# Nanobody variants against a chalcone isomerase domain-containing protein

The target was a chalcone isomerase domain-containing protein from Chlamydomonadales.

Target sequence: MQQQGEPYRCLGAATRSKTIVFVSVKVYSVAAYVEADKAAKELGVRQRGGFFSDDADYTTAILDGAFNKVIALRLVRDVTGEQFAEAINKSLLPRMQLAGDTASLDTFNNYFNSKSLVTGSEVVLLWNHHAGELEVLVTPPVTAPQEYGQAKPEIRISSLALCRGLFELFLGEKPVVPEARTEWIKGAKTLLESENVKRGKL

Starting nanobody, numbered sequentially along the chain: QVQLVESGGGLVQAGGSLRLSCAASGSIANAIFLGWYRQAPGKQRELVAAIFDGGRTKYADSVKGRFTLSRDNAKNTVYLQMNSLKPEDTAVYYCNVFTMTDYWGQGTQVTVSS

This is the structural model for those sequences.
């Protein structure tokens, strides 16, 4: 499903690092994107409704908002698709078992089992809000990330539980990359400020 | 799913030797970090020895010259050779491997008697 002409806004990016006794090793970089106009309006409605008491309310707005959202992970070393999927599966399997939908996680894992993820590749995870679908694309190093909504996915997986589970790994209360979540909250606030200025001109 | 199983622990007299093994159920060849931690009762877990991506090794000062870390990628196994053991080496020893996420073994007890 392509959304021709719909711009996505980058909310920010950060690097996941592993620190071991003063040695810090990069694992991947991660960025989040949202449909800019729809997300800005949703944030404005939530602000006027009094839903922003603290920073966590912004990540709730992103997770619950009626707009498409993207998590893009750029690899900084060669990994197998199996290693990537296993890292995700380890975190999601209990949640998918509780939801009664391990089949969707199996589909996700099977897609990656045949992949070899070279340095600079991106794993693009698009949550299509209206369809309740996860769209997955693995690309060689990209130069134009605002085109994510126009790229054709390699698979689509119909599972709200998988979509929410995956995105909560990054936006939830125990984020895999806390620095990324902080940057995305800042990005959401900036997007809201732009909407407030636009609305004030009317 | 990678599982790590430690073996080789036990009771040994001071001055003795032990060799710990950590067998992985999957490939460890491209791991960013392979190593051993230990935790004595009432103390915080500490790094003992590590191999980083690129082959660089690091040892805790308290074990330098006595412990040797090695790996066998064909067998997906990490080893810790522990020589000249002291009572203060008494701890539970944990294998740790990091690829895209952390994997930990259940630990093996090493007890050094005087």
């Amino acid at each position: 499903m392509q959304q021709q002409g719909e711009p996505y806004r980058c909310l920010g990016a950060a690097t996941r690092s592993k620190t071991i006794v003063f040695v810090s090793v990069k694992v991947y970089s991660v960025a989040a994107y949202v449909e800019a106009d729809k997300a800005a309006k949703e944030l404005g409605v939530r602000q006027r409704g009094g839903f922003f008491s603290d920073d966590a309310d912004y990540t709730t707005a992103i997770l619950d908002g009626a707009f498409n959202k993207v998590i893009a992970l750029r690899l900084v070393r060669d990994v197998t698709g199996e290693q990537f999927a296993e890292a995700i599966n380890k975190s999601l399997l209990p949640r998918m078992q509780l939801a009664g939908d391990t089949a969707s996680l199996d589909t996700f894992n099977n897609y990656f089992n045949s992949k070899s993820l070279v340095t600079g590749s991106e794993v693009v995870l698009l949550w299509n809000h209206h369809a309740g679908e996860l769209e997955v694309l693995v690309t060689p190093p990209v130069t134009a990330p605002q085109e994510y909504g126009q790229a054709k996915p390699e698979i689509r997986i119909s599972s709200l539980a998988l979509c929410r589970g995956l995105f909560e790994l990054f936006l939830g209360e125990k984020p895999v990359v806390p620095e990324a979540r902080t940057e995305w909250i800042k990005g959401a606030k900036t997007l809201l400020e732009s909407e407030n200025v636009k609305r004030g001109k009317l | 799913q990678v599982q790590l199983v430690e073996s080789g622990g036990g009771l040994v007299q001071a001055g003795g030797s032990l060799r710990l093994s950590c067998a992985a159920s999957g490939s460890i060849a491209n791991a960013i970090f392979l190593g051993w931690y230990r935790q004595a009762p009432g103390k915080q877990r500490e790094l003992v020895a590590a191999i980083f991506d690129g082959g660089r090794t690091k040892y805790a000062d308290s074990v330098k010259g006595r412990f040797t870390l090695s790996r066998d990628n064909a067998k997906n196994t990490v080893y810790l050779q522990m020589n000249s053991l002291k009572p203060e080496d008494t701890a539970v020893y944990y294998c740790n491997v990091f690829t895209m996420t952390d994997y930990w073994g259940q630990g093996t007890q090493v007890t050094v008697s005087s």

Every structure and binding outcome here was predicted by computation, not measured.

## p.Phe52Ile

In the starting binder, the first baseline, Phe52 of CDR2 lay against target Ile20 and Val23. The takeaway for p.Phe52Ile was that predicted binding improved, and the variant became the baseline.

Ile52 kept the contact with target Val23 but not Ile20. A compact, branched hydrocarbon may have fitted this aliphatic patch better than a flat ring, although the contacts alone did not explain the gain.

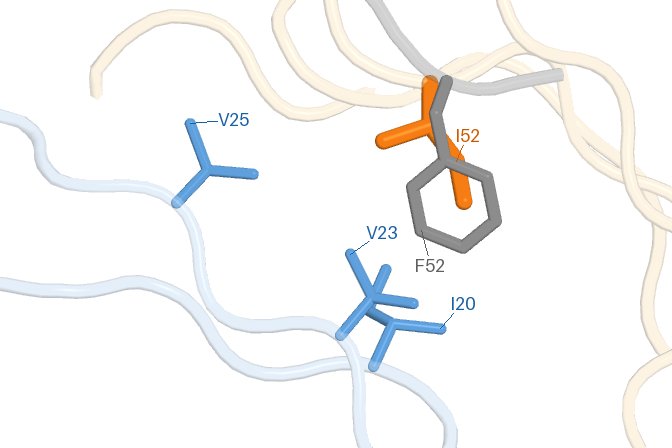
The p.Phe52Ile site with target Ile20, Val23 and Val25, with the old side chain in gray, the new in orange and target residues in blue. Here and below, any dashes link polar atoms that lie close in one sampled model; some don't hold up in repeat predictions, and the text doesn't count them.

## p.Asp53Ser + p.Asp102Lys

Binder Asp53 in CDR2 formed a salt bridge with target Arg77. Asp102 in CDR3 formed another with target Lys18, plus a backbone hydrogen bond to Lys90. The predicted outcome of replacing both was a large loss of affinity, and the baseline stood.

Ser53 only grazed target Val25, while Lys102 kept the backbone bond but placed a positive charge near target Lys18. Lost salt bridges and added repulsion probably accounted for the drop, but the mutations' shares could not be separated.

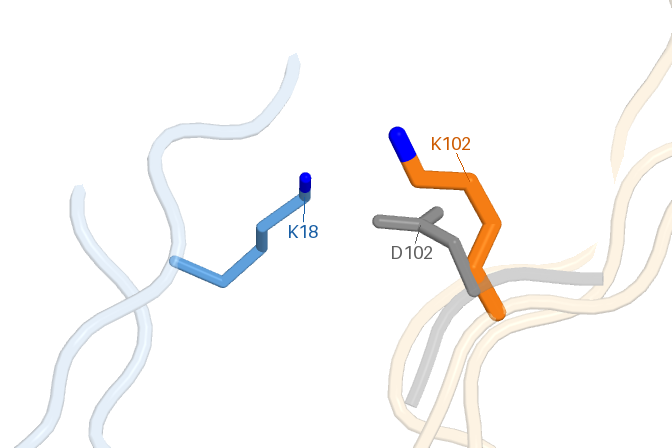
The p.Asp102Lys site with target Lys18.

## p.Ile52Thr

The baseline's Ile52 rested on target Val23. In summary, p.Ile52Thr was a predicted setback and was dropped.

Thr52 hardly reached that valine, and framework Leu47 of the binder lost its contact with target Val21. Threonine is branched like isoleucine but smaller and more polar, so it likely covered this hydrophobic surface less well.

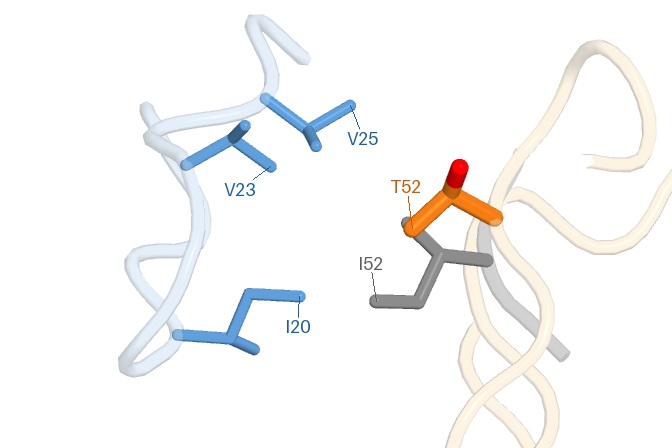
The p.Ile52Thr site with target Ile20, Val23 and Val25.

## p.Phe98Asp

Binder Phe98, in CDR3, lay across the target's strand residues Lys18 and Val27. The p.Phe98Asp variant was predicted to bind far less strongly than the baseline and was discarded.

Asp98 made a salt bridge with target Arg16 and still touched Lys18, but both it and binder Met100 lost contact with target Val27. The new charge pair apparently could not replace the broad surface of an aromatic ring.

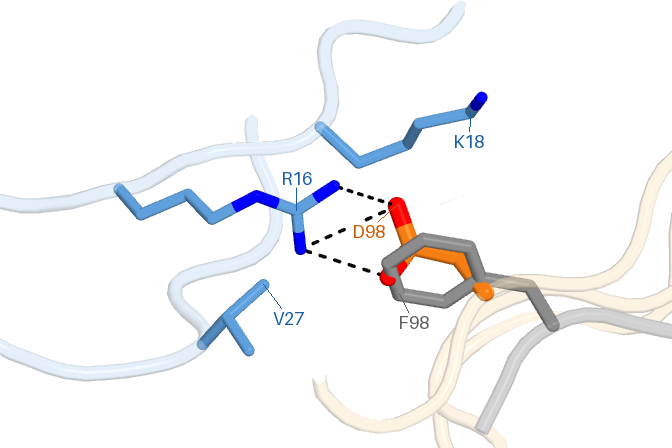
The p.Phe98Asp site with target Arg16, Lys18 and Val27.

## p.Ile52Lys + p.Phe98Tyr

Binder Ile52 contacted target Val23, and Phe98 contacted target Lys18 and Val27. In terms of predicted binding, this pair was a step backward from the baseline and was not kept.

Lys52 lay along target Val23 and Val25, while Tyr98 retained target Lys18 but lost Val27. A charge beside valines may have been costly, though this variant alone could not assign the loss to either mutation.

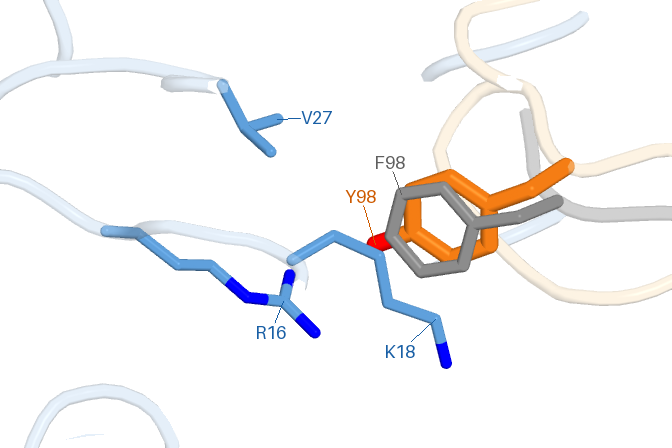
The p.Phe98Tyr site with target Arg16, Lys18 and Val27.

## p.Arg56Asp

Arg56 in the binder's CDR2 only brushed target Val23 and Val25. In the p.Arg56Asp variant, the modelled hold on the target was essentially unchanged, and the baseline was retained.

Asp56 made no lasting contact with the target. Tolerance of a full charge reversal suggested that this position lay at the margin of the interface.

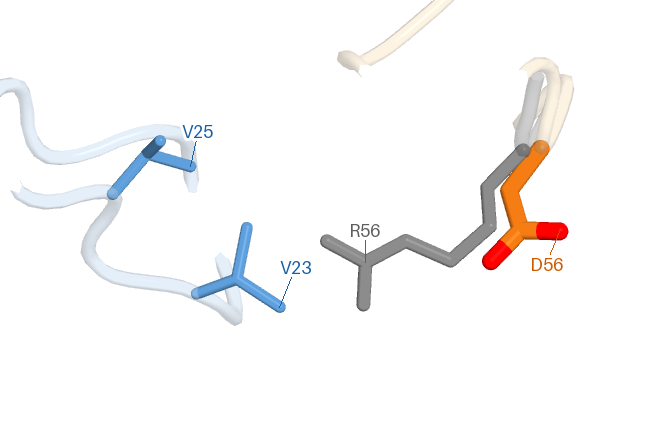
The p.Arg56Asp site with target Val23 and Val25.

## p.Asn96Gln

Binder Asn96, at the base of CDR3, had no consistent target contact. The takeaway for p.Asn96Gln was that predicted binding held steady, so the baseline stayed.

The longer amide just reached target Lys18, probably too lightly to matter.

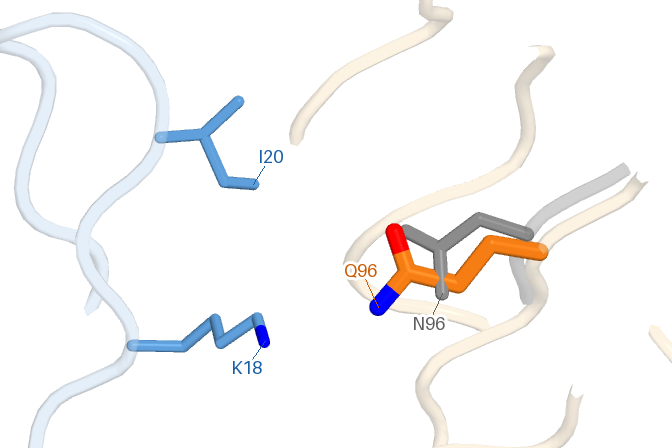
The p.Asn96Gln site with target Lys18 and Ile20.

## p.Met100Gly

Met100 in the binder's CDR3 nestled among target Val27, Tyr28, Val79, Gln83 and Phe84, between strand and helix, and made a backbone hydrogen bond to Arg16. The predicted outcome for p.Met100Gly was a large loss of affinity, and it was rejected.

This variant could not be placed reliably on the target, so its contacts were unknown. Glycine presumably left a largely hydrophobic pocket empty and may also have loosened the loop.

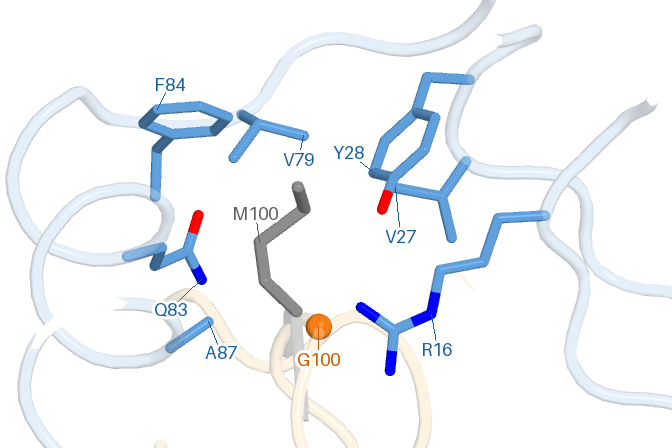
The p.Met100Gly site with target Arg16, Val27, Tyr28, Val79, Gln83, Phe84 and Ala87.

## p.Thr99Trp

Binder Thr99, in CDR3, sat against Gln83 on the target helix. In summary, p.Thr99Trp was a computed setback and was not carried forward.

Trp99 also touched target Gln83, and binder Tyr103 gained contacts with target Glu86 and Lys90. However, binder Met100 lost target Gln83, Leu47 lost target Val21, and Gln1 lost its backbone hydrogen bond to target Glu86. The bulky indole may have nudged the binder out of position.

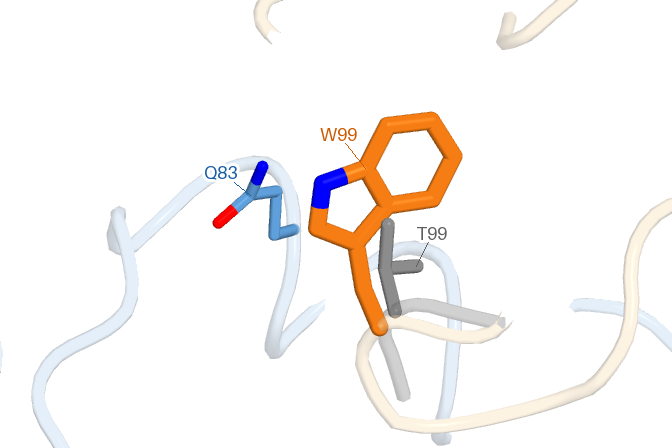
The p.Thr99Trp site with target Gln83.

## p.Asn30Thr

In the baseline, Asn30 of CDR1 skimmed target Asp78, Val79, Thr80 and Gln83. The p.Asn30Thr variant was predicted to bind less strongly than the baseline and was set aside.

Thr30 formed a hydrogen bond to target Gln83, and binder Met100 gained a contact with target Leu75. These added contacts did not explain the loss.

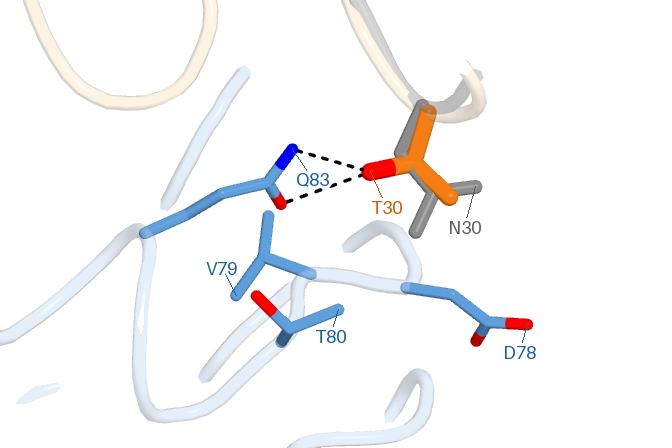
The p.Asn30Thr site with target Asp78, Val79, Thr80 and Gln83.

## p.Thr99Ile

The baseline still had Thr99 against target Gln83. In terms of predicted binding, p.Thr99Ile was an improvement, and it joined Ile52 in the new baseline.

Ile99 touched the same glutamine, and no other contacts changed. It may have offered more nonpolar surface than threonine without the crowding suspected for tryptophan.

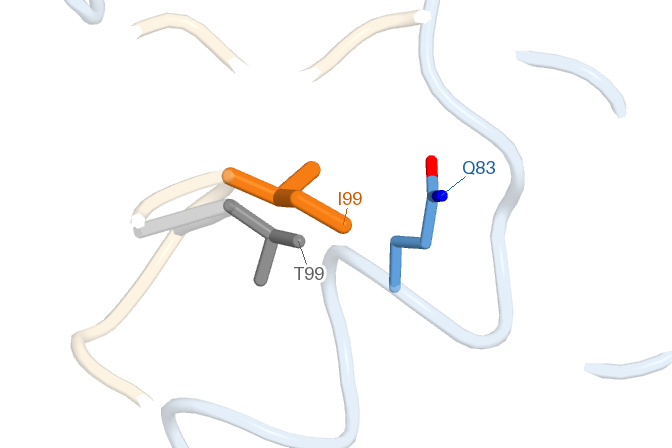
The p.Thr99Ile site with target Gln83.

## p.Arg56Gly + p.Phe98Tyr

Binder Arg56 now had no stable target contact, while Phe98 still lay on target Lys18 and Val27. In the double variant, the predicted hold on the target was about the same, and the baseline remained.

Gly56 also stayed clear of the target. Tyr98 kept target Lys18 and exchanged the Val27 contact for a hydrogen bond to Arg16, while binder Met100 lost its backbone bond to that arginine. These changes may have roughly cancelled.

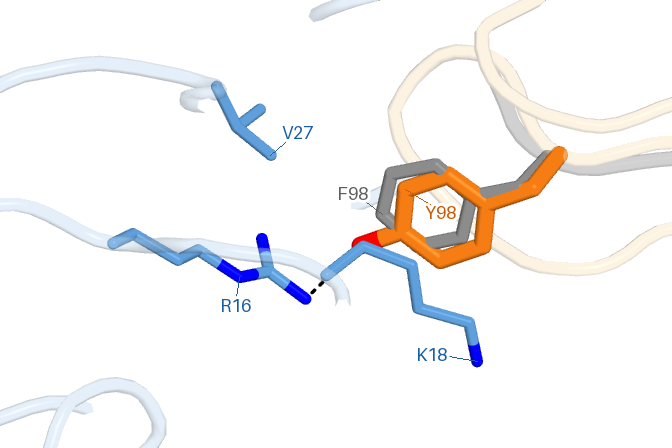
The p.Phe98Tyr site in the double variant, with target Arg16, Lys18 and Val27.

## p.Phe98Tyr

Here binder Phe98, resting on target Lys18 and Val27, was changed alone. The takeaway was that computed binding held steady, and the baseline kept Phe98.

Tyr98 again bonded to target Arg16, touched Lys18 and lost Val27. Since aspartate had fared far worse, the ring seemed to matter more than the Val27 contact itself. The result also pointed to Lys52 as the likelier liability in p.Ile52Lys + p.Phe98Tyr, although the baseline had since changed.

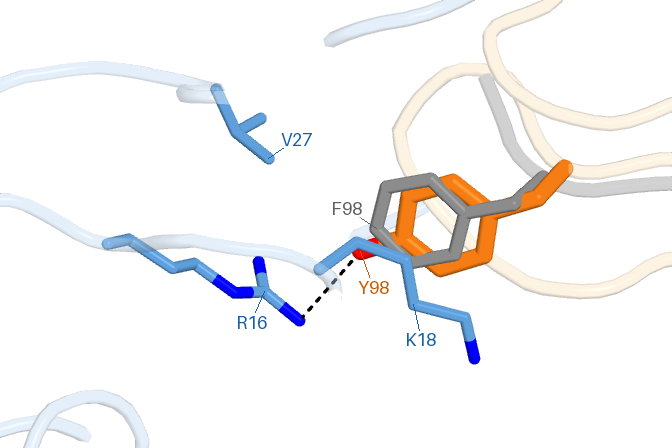
The p.Phe98Tyr site with target Arg16, Lys18 and Val27.

## p.Asp102Phe

Binder Asp102 paired with target Lys18 and made a backbone hydrogen bond to Lys90. The predicted outcome for p.Asp102Phe was a loss of affinity, and it was dropped.

Phe102 kept the backbone bond and leaned on target Lys18 and Ile20, but the salt bridge was gone. Nonpolar contact apparently did not make up for it, consistent with the earlier loss in the variant carrying Lys102.

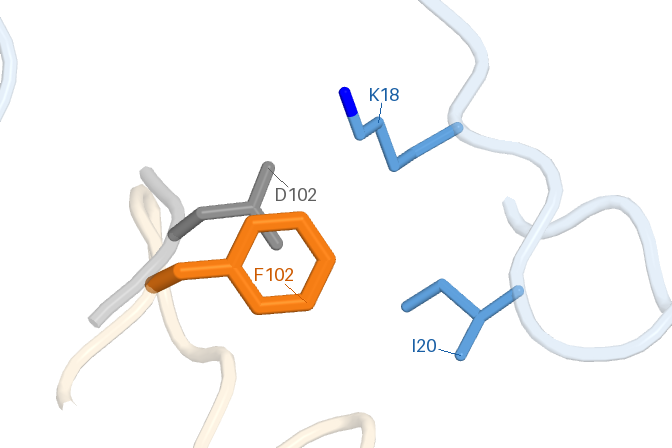
The p.Asp102Phe site with target Lys18 and Ile20.

## p.Phe33Ser + p.Arg56Gly

Binder Phe33 in CDR1 touched target Ile20, whereas Arg56 had no regular partner. In summary, this pair was a predicted improvement, and both mutations entered the baseline.

Ser33 still touched target Ile20, Gly56 made no steady contact, and binder Ile52 now reached target Ile20. Removing the ring may have made room, though that Ile52 contact had also appeared in neutral and weaker variants. Earlier changes at position 56 had seemed neutral, but Ser33 was never tested alone, so the credit remained with the pair.

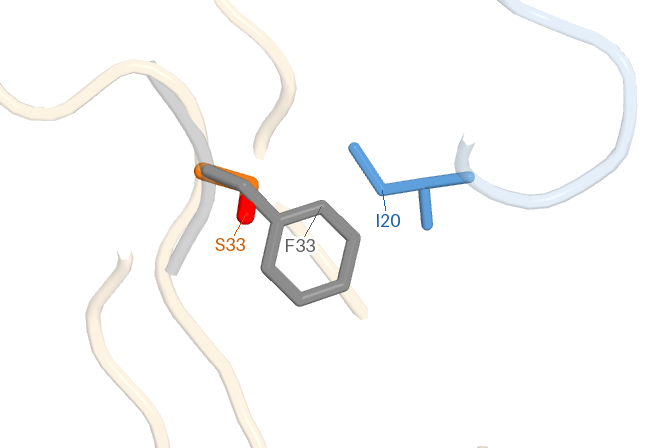
The p.Phe33Ser site with target Ile20.

## p.Lys58Val

Lys58 in the binder's CDR2 lay against Val21 in a target loop. The p.Lys58Val variant was predicted to bind about as strongly as the baseline and was not adopted.

Val58 only grazed target Ile20, and both it and binder Leu47 were out of contact with target Val21. Those contacts therefore seemed to contribute little.

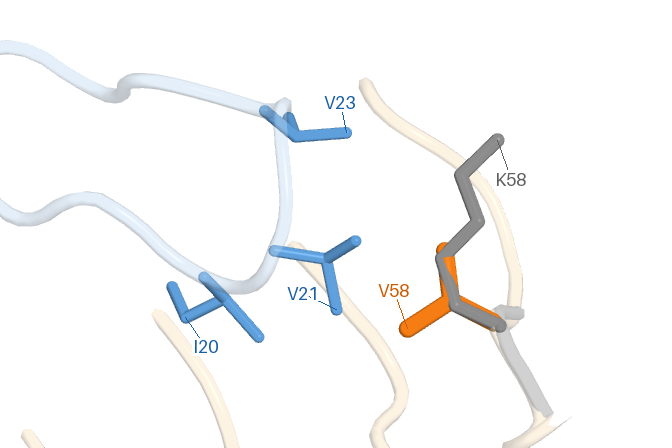
The p.Lys58Val site with target Ile20, Val21 and Val23.

## The final design

The best design carried p.Phe33Ser + p.Phe52Ile + p.Arg56Gly + p.Thr99Ile. It was predicted to bind far better than the starting nanobody, with a confidently modelled interface.

Final sequence: QVQLVESGGGLVQAGGSLRLSCAASGSIANAISLGWYRQAPGKQRELVAAIIDGGGTKYADSVKGRFTLSRDNAKNTVYLQMNSLKPEDTAVYYCNVFIMTDYWGQGTQVTVSS

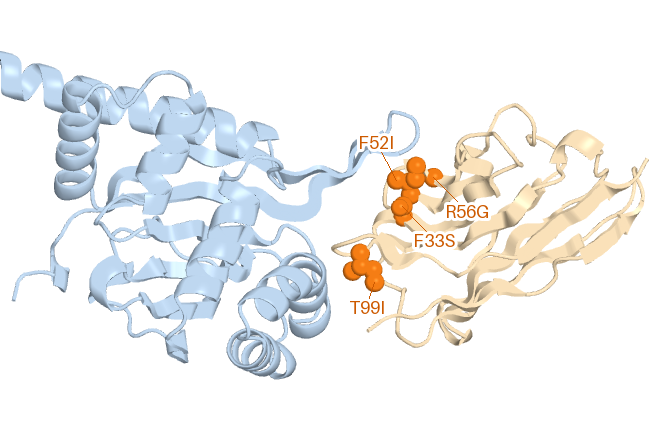
The whole final complex, with the target in pale blue, the binder in pale orange and the mutated side chains as orange spheres.

## What the predictions favored

CDR3 appeared to carry much of the interface. The predictions favored Met100 in the target pocket around Val27, Tyr28, Val79 and Phe84, an aromatic ring at binder position 98 against target Lys18, and Asp102 paired with that lysine. Binder Asp53 bridged to target Arg77, though its contribution was never isolated. Binder Asn30, preferred over threonine, ended up hydrogen-bonded to target Arg77, Asp78 and Gln83.

Medium-sized, branched hydrophobic side chains did best at binder position 52, facing target Ile20 and Val23, and position 99, facing target Gln83. Small residues at binder positions 33 and 56 helped as a pair, while positions 56, 58 and 96 each tolerated the single substitution tried.

The predictions argued against emptying the Met100 pocket, replacing the ring at binder position 98 with an acid, removing the acid at 102, putting tryptophan at 99, or placing a polar or, probably, a charged side chain at 52.